# Fitting a nanobody to a glutathione S-transferase domain-containing protein

The target is a glutathione S-transferase domain-containing protein from Actinomycetes; the sequence shown may be a single domain of it.

Target sequence: MILHFCPRADWEAALETGTYRAPSLDTQGFIHCSTPAQVAIPANVLVRGRTDILLLILDEEKLPEPIVWEDGDPPDPGGMQFPHLYAPIPVAAVTATREWLPEPDGSFREPTDLPA

Starting nanobody (VHH): QLQLQESGPGLVKPSETLSLTCTVSGGSISKRNQIWGWIRQPPGKGLEWIGHINVRGVSAYNPSLENRVTISVDTSKNQFSLKLSSVTAADTAVYYCARVPSWYIYDLEKWLAYRGQGTLVTVSS

The predicted pose of the binder on its target:
């Protein structure tokens, strides 16, 4: 299962255009993605404490480019790789969304309410 | 190990173009998930972000410099470059090139771990 997290407002804008463009696509050249087991790691770096975060659940079959598994930057000491997408996400490739709230201390935990 | 080295003139006249090159050794700049950037530190002041680029030409610049700055990549020479036009004395600084950690792209303190030695550029007549 491949996830991407974004602000709710960005997803709502994507619904109007049919395509979601993460800011990283335009500044870094790819969209950062995660598995459910990984997703709290980047969230605690990038969006700690935010209450407006959605998880987008992706259908890889509907993506315009394949997911590329690459090192994070900085690289994980254990060699963990992350899924990267070198294209925008069509809204049709998002099979579900989930609100994702931090804990009272602002930290995110692995999501537990994902579809089967 | 990855090493970065700045090169270029240390003295530039006002109104001219500052031009620096960063030579990367011990690794390749051709990986599309890697980001390369420039920062500077004016004398007695904090770090200032200039901009960054990837090998595919995807770039972002500090809005205060955007009208005067260009960063480019030359994969055949394993180099990336900075051009800053219409310089004034306010552009006098130590200039650093860096590999930009993508998860900490907005945290310049994290760039310091991946930077070159720096080069002083003085703007003076």
């Amino acid at each position: 299962m491949i996830l991407h997290f974004c602000p709710r407002a960005d997803w709502e804008a994507a619904l109007e255009t049919g395509t979601y463009r993460a800011p990283s696509l335009d500044t870094q050249g790819f969209i950062h993605c995660s598995t459910p087991a990984q997703v709290a790691i980047p969230a605690n770096v990038l969006v700690r404490g935010r209450t407006d975060i959605l998880l987008l659940i992706l259908d890889e079959e509907k993506l315009p480019e394949p997911i590329v598994w690459e090192d994070g930057d900085p690289p994980d000491p254990g060699g963990m790789q992350f899924p990267h997408l070198y294209a925008p996400i069509p809204v049709a490739a998002v099979t579900a969304t989930r609100e994702w709230l931090p804990e009272p201390d602002g930290s995110f935990r692995e999501p537990t309410d994902l579809p089967a | 190990q990855l090493q970065l080295q700045e090169s270029g003139p240390g003295l530039v006249k006002p109104s001219e173009t500052l031009s620096l090159t960063c030579t990367v050794s011990g690794g390749s700049i051709s990986k599309r998930n890697q980001i390369w950037g420039w920062i500077r530190q004016p004398p007695g002041k904090g770090l200032e972000w200039i901009g960054h680029i990837n090998v595919r030409g995807v770039s972002a610049y500090n809005p205060s410099l955007e009208n005067r700055v260009t960063i480019s990549v030359d994969t055949s020479k394993n180099q990336f470059s900075l051009k800053l036009s219409s310089v004034t004395a306010a552009d006098t600084a130590v200039y650093y090139c860096a590999r930009v950690p993508s998860w900490y792209i907005y945290d310049l303190e994290k760039w310091l771990a991946y930077r070159g030695q720096g080069t002083l550029v003085t703007v003076s007549s």

The site on the target takes in Leu25 through Phe30, His32, the hydrophobic pair Val45 and Leu46, an acidic stretch from Glu70 to Pro75, His84 and Tyr86. Numbering runs sequentially along each chain and follows no antibody scheme. All structures and outcomes here are computed predictions, with none measured in an assay.

Each mutant is compared with the parent sequence, meaning the best design so far.

## R32P+V100A

Q: In the binder, Arg32 of CDR1 rests against target Tyr86, and Val100 of CDR3 grazes target Asp73. What happens with proline and alanine in their places?

A: The pair is expected to enhance affinity, and this mutant becomes the parent sequence. Both positions keep their contacts. The backbone of binder Asn33 gains a hydrogen bond to target Tyr86, while binder Ile105 leaves target Gln28. Proline may hold CDR1 in a favorable shape, though the two replacements are not tested separately here.

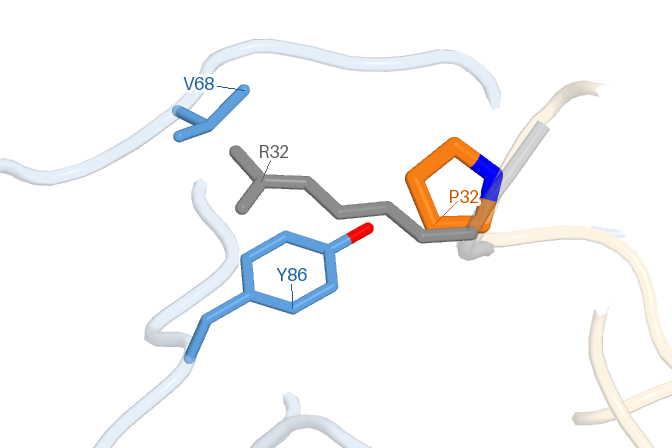
R32P beside target Val68 and Tyr86, with the old side chain gray, the new one orange and target residues blue. Dashes in these pictures mark polar contacts in a single prediction; the text follows the consensus of the predictions, so the two can differ.

## P32R+Y106G

Q: Binder Pro32 touches target Tyr86, whereas binder Tyr106 has no lasting contact with the target. What if they become arginine and glycine?

A: This is predicted to diminish binding. Arg32 still meets Tyr86, but binder Asn33 loses its backbone hydrogen bond to that tyrosine. This fits a shaping role for proline, although glycine may also loosen CDR3.

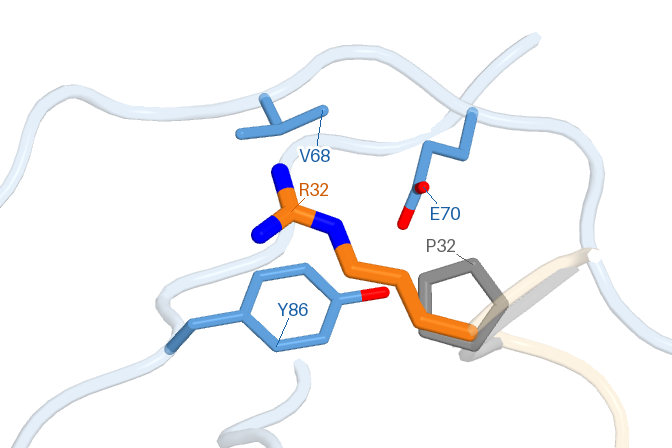
P32R with target Val68, Glu70 and Tyr86.

## S59T

Q: Ser59, in the binder's CDR2, only brushes target Asp26 and Thr27. Does threonine make a difference?

A: Predicted binding is essentially unchanged, so serine stays. Threonine skims the same residues, and its extra methyl group apparently finds little to engage.

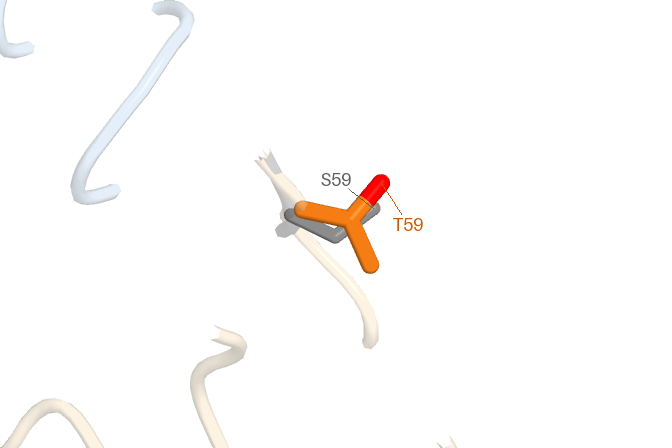
S59T, with no target residue near enough to be drawn.

## P32I

Q: Binder Pro32 lies against target Tyr86. How does isoleucine, another nonpolar residue, fare there?

A: It is expected to hurt. Ile32 keeps the Tyr86 contact, yet the backbone hydrogen bond from binder Asn33 disappears again. With only one replacement involved, this suggests that proline's constrained backbone matters more than its nonpolar surface.

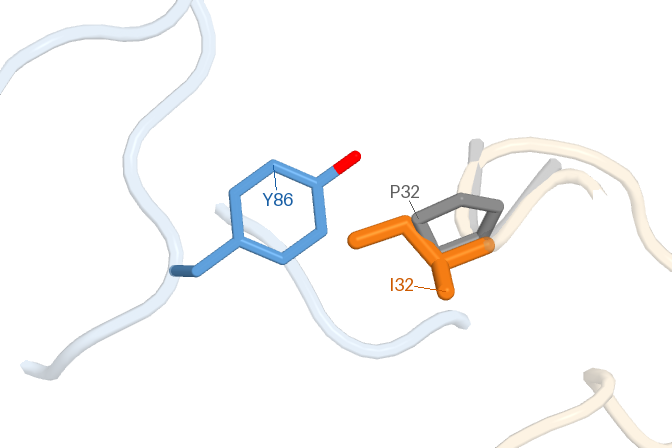
P32I next to target Tyr86.

## R99G+S102I

Q: Binder Arg99 forms a salt bridge with target Asp73, and the backbone of binder Ser102 hydrogen-bonds to target Gln28 and Asp73. What do glycine and isoleucine do here?

A: They are predicted to destabilize the complex severely, and no reliable bound arrangement emerges. Glycine cannot make the salt bridge, and isoleucine may crowd a close backbone pairing. Either could be responsible.

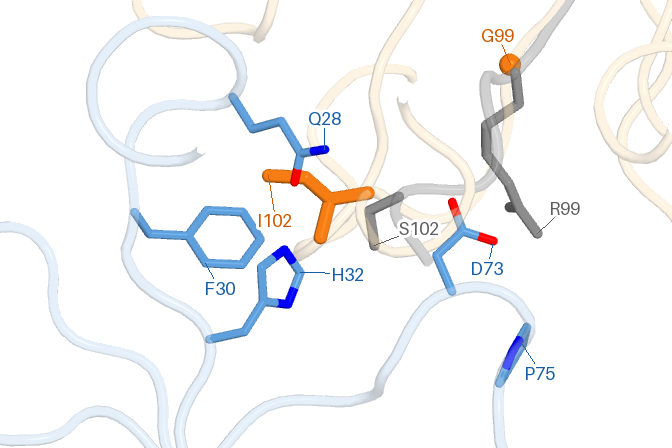
R99G+S102I laid onto the parent's pose, with target Gln28, Phe30, His32, Asp73 and Pro75.

## R99H+Y104L

Q: Binder Arg99 pairs with target Asp73, while binder Tyr104 leans on target Val45 and Pro74. What follows from histidine and leucine at these positions?

A: Affinity is expected to be sharply reduced, and the mutant cannot be placed with confidence. Histidine is shorter than arginine and mostly neutral, so it probably serves the aspartate poorly. Losing the broad tyrosine ring may add to the cost.

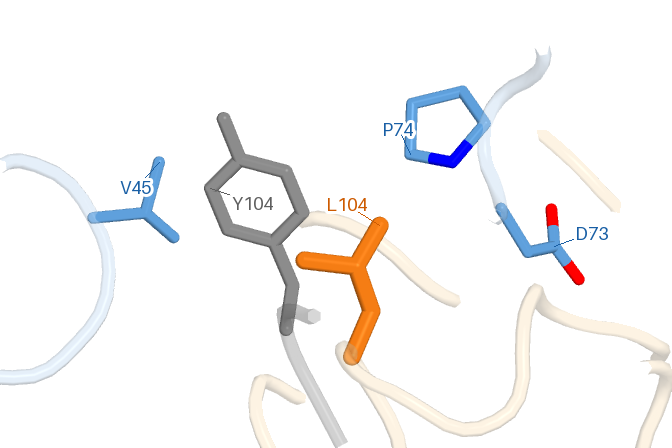
Y104L laid onto the parent's pose, near target Val45, Asp73 and Pro74.

## N33H

Q: Binder Asn33 contacts target Phe30 and Glu70, hydrogen-bonds to the backbone of target Asp71, and bonds through its own backbone to target Tyr86. How does histidine compare?

A: The prediction is about level, and asparagine is retained. His33 keeps the Phe30, Glu70 and Tyr86 contacts, reaches target His84, and hydrogen-bonds to Glu70 in place of Asp71. The gains and the loss seem to balance.

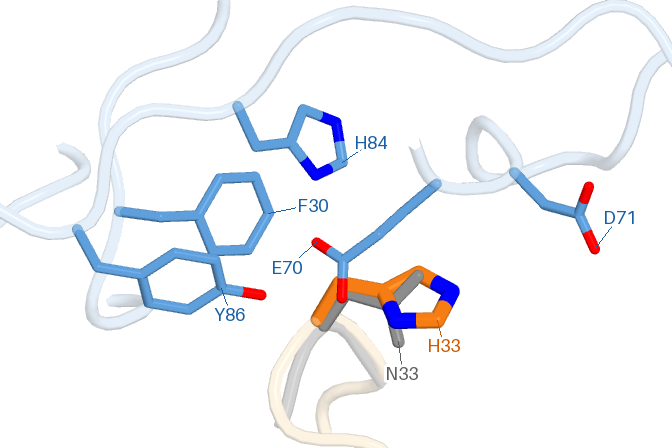
N33H among target Phe30, Glu70, Asp71, His84 and Tyr86.

## P101R

Q: Binder Pro101 makes only glancing contact with target Asp73 and Pro74. What does arginine bring to this spot?

A: It is expected to hurt badly, leaving no dependable model of the complex. A positive charge near an aspartate looks attractive, but proline probably sets the path of CDR3 so that its neighbors can reach the target.

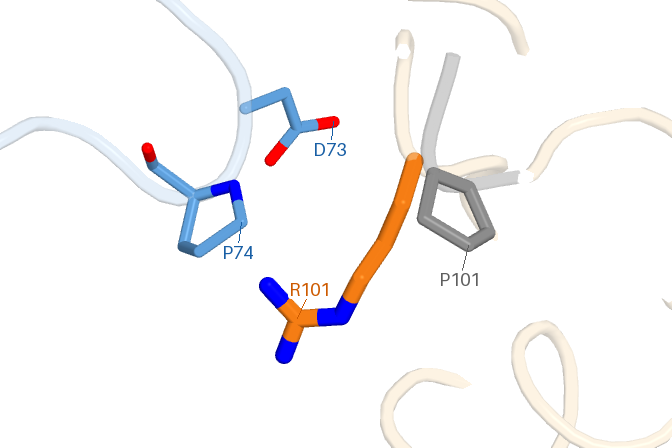
P101R by target Asp73 and Pro74.

## R56W

Q: Binder Arg56, in CDR2, just reaches target Tyr86. What is the effect of tryptophan?

A: The replacement is predicted to diminish binding greatly. Trp56 does settle against Tyr86, but binder Asn54 loses its hydrogen bond to the backbone of target Gln28. The bulky ring may win its contact by displacing CDR2.

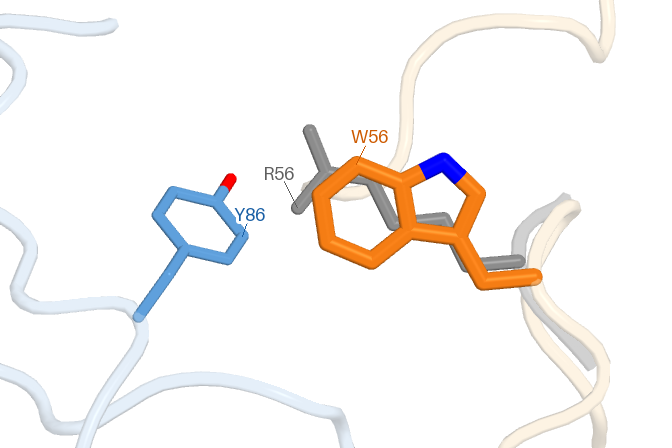
R56W alongside target Tyr86.

## A60Y

Q: Binder Ala60 sits against target Thr27. How does the interface respond to tyrosine?

A: Tyrosine is predicted to destabilize the complex markedly, and the binder's position becomes uncertain. A likely reading is that this spot has room for a methyl group but not for an aromatic ring.

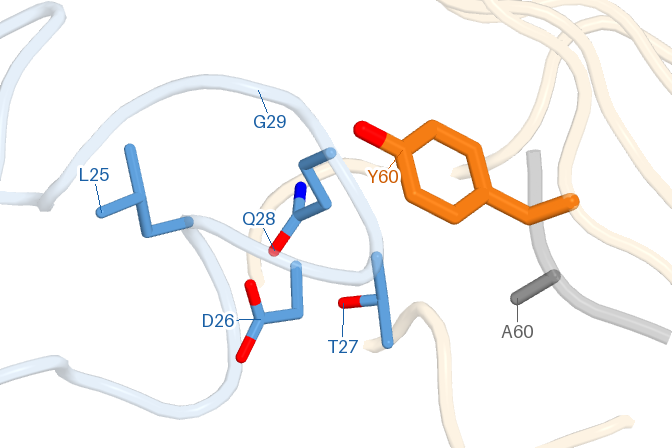
A60Y with the target segment from Leu25 to Gly29.

## P32R+N33I

Q: Binder Pro32 touches target Tyr86, and binder Asn33 engages target Phe30, Glu70, Asp71 and Tyr86. What if arginine and isoleucine take over?

A: Together they are expected to reduce affinity substantially. Arg32 stays on Tyr86 and Ile33 meets target Phe30 and His84, but the hydrogen bonds of position 33 are gone. Binder Val58 also loses target Gln28. Removing both the proline and a polar partner for the acidic stretch plausibly explains the drop.

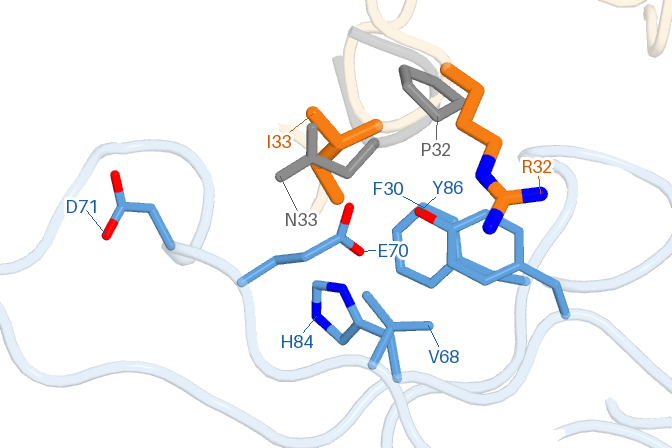
P32R+N33I with target Phe30, Val68, Glu70, Asp71, His84 and Tyr86.

## S102D

Q: Binder Ser102 uses its backbone to hydrogen-bond with target Gln28 and Asp73. What does aspartate do in its place?

A: It is predicted to diminish binding, despite several new contacts. Asp102 keeps both bonds, adds others to target His32 and the Asp73 backbone, and presses on target Gly72 and Asp73. Binder Trp103 gains target His32 and Leu46, and binder Ile105 regains Gln28. However, Trp103 loses its backbone pairing with Asp73, and binder Tyr104 leaves target Pro74. Those losses, or a negative charge beside an acidic loop, may outweigh the gains.

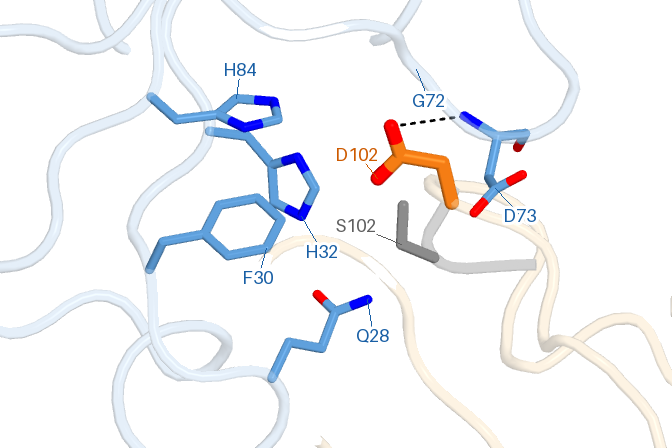
S102D amid target Gln28, Phe30, His32, Gly72, Asp73 and His84.

## I35V+V58I

Q: Binder Ile35 touches target Gln28, and binder Val58 spans target Thr27, Gln28 and Gly29. What happens when the two exchange side chains?

A: The exchange is expected to hurt considerably. Val35 still reaches Gln28, as binder Ile105 now does, but Ile58 retains only Gly29. The fit along this segment seems sensitive to small differences in size, though neither replacement can be blamed alone.

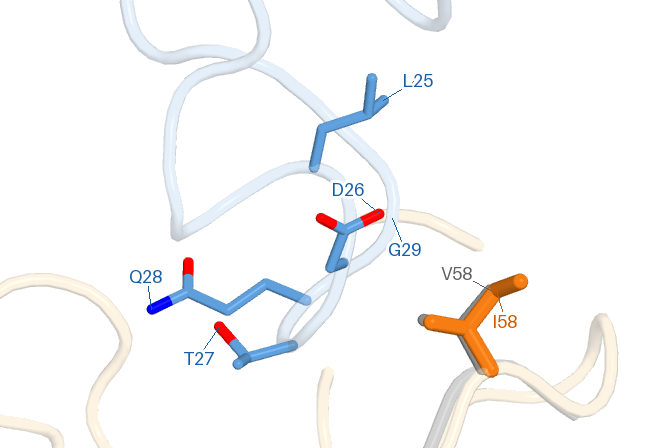
V58I facing target Leu25 through Gly29.

## R56W+P101N

Q: Binder Arg56 lightly touches target Tyr86, and binder Pro101 skims target Asp73 and Pro74. How do tryptophan and asparagine fare together?

A: This mutant is predicted to destabilize the complex strongly, with no trustworthy placement to inspect. R56W is already very costly alone, so the result says little about asparagine itself.

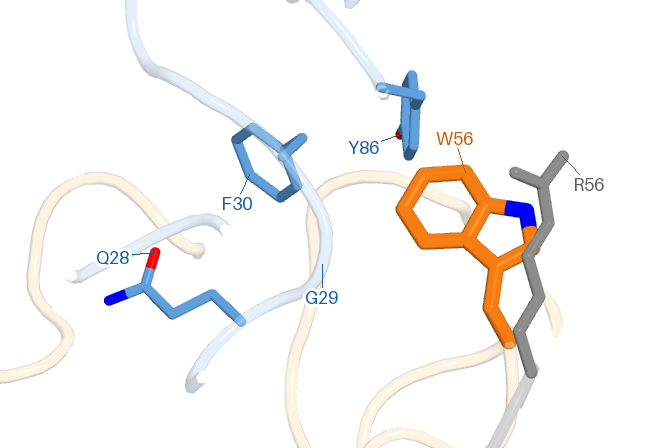
R56W laid onto the parent's pose, with target Gln28, Gly29, Phe30 and Tyr86.

## R99Y+W103T

Q: Binder Arg99 bridges to target Asp73. Binder Trp103 pairs backbones with that aspartate and covers target Ile41, Pro42, Val45 and Phe82. What comes of tyrosine and threonine here?

A: They are expected to reduce affinity steeply, and the model settles on no convincing complex. The salt bridge and the tryptophan ring go at once, so the cause is ambiguous. Still, every mutant so far that lacks Arg99 fares very poorly.

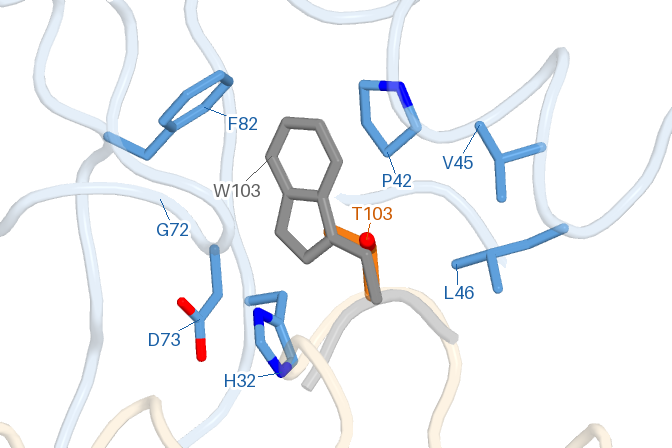
W103T with target His32, Pro42, Val45, Leu46, Gly72, Asp73 and Phe82.

## Q34R

Q: Binder Gln34, in CDR1, has no consistent partner on the target. What does arginine do there?

A: Arginine is predicted to boost binding, and it joins the parent sequence. Arg34 forms a salt bridge with target Asp71 and a hydrogen bond to the backbone of target Gly72. Its length and positive charge probably let it engage an acidic loop that glutamine leaves untouched.

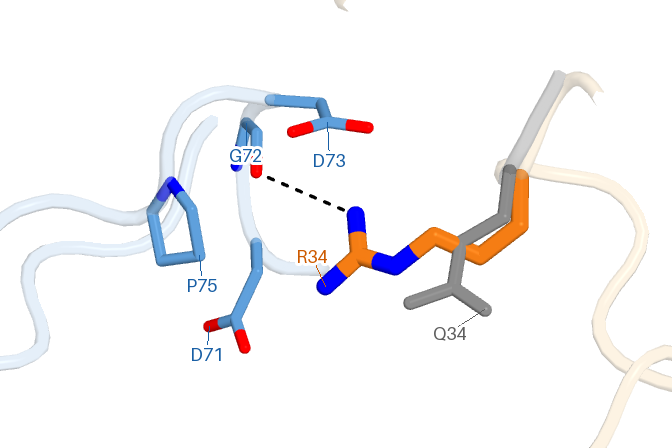
Q34R near target Asp71, Gly72, Asp73 and Pro75.

## W103N

Q: Binder Trp103 now lies against target Ile41, Pro42, Val45, Asp73 and Phe82, and its backbone bonds to that of Asp73. What happens with asparagine?

A: The replacement is predicted to stabilize the complex and is carried forward. Asn103 gives up the hydrophobic contacts but keeps both interactions with Asp73. Binder Arg34 gains a salt bridge to that aspartate, while binder Asn33 loses target Phe30. A smaller side chain may let the charged groups settle together better, although the contacts alone do not fully explain the gain.

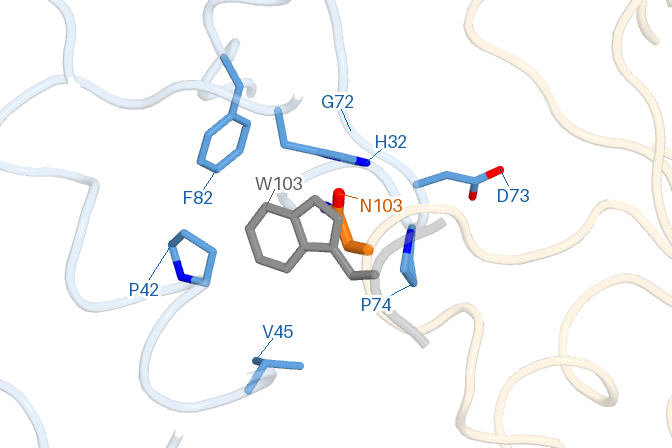
W103N with target His32, Pro42, Val45, Gly72, Asp73, Pro74 and Phe82.

## The resulting design

The best design overall is R32P+Q34R+V100A+W103N, which is expected to enhance affinity greatly over the start.

Final sequence: QLQLQESGPGLVKPSETLSLTCTVSGGSISKPNRIWGWIRQPPGKGLEWIGHINVRGVSAYNPSLENRVTISVDTSKNQFSLKLSSVTAADTAVYYCARAPSNYIYDLEKWLAYRGQGTLVTVSS

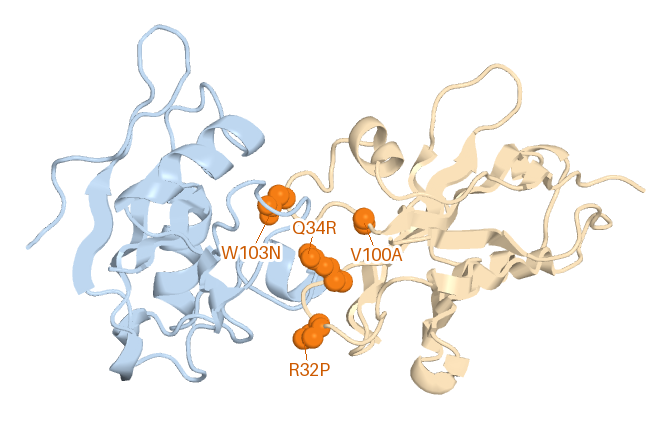
The whole final complex, target pale blue and binder pale orange, with side chains that differ from the start as orange spheres.

## What this target wants

The predictions favor long, positively charged side chains facing the target's acidic loop. Binder Arg34 and Arg99 both form salt bridges with target Asp73, while binder Ser102 and Asn103 pair with its backbone. Position 102 seems to suit a small, neutral residue, and position 103 needs no large ring, at least when Arg34 is present. Binder Tyr104 supplies aromatic contact with target Val45 and Pro74.

Proline is favored at binder positions 32 and 101, probably for loop shape. Position 33 accepts asparagine or histidine, both able to hydrogen-bond. Along target Asp26 to Gly29, the modelled fit rests on binder Ile35, Val58 and Ala60, with His52 and Asn54 bonding to the target backbone.

The predictions argue against removing binder Arg99, placing an acid at 102, putting bulky aromatics at 56 or 60, or exchanging the side chains at 35 and 58. Added contacts appear to be a poor trade here when they cost existing hydrogen bonds and overcrowd a close fit.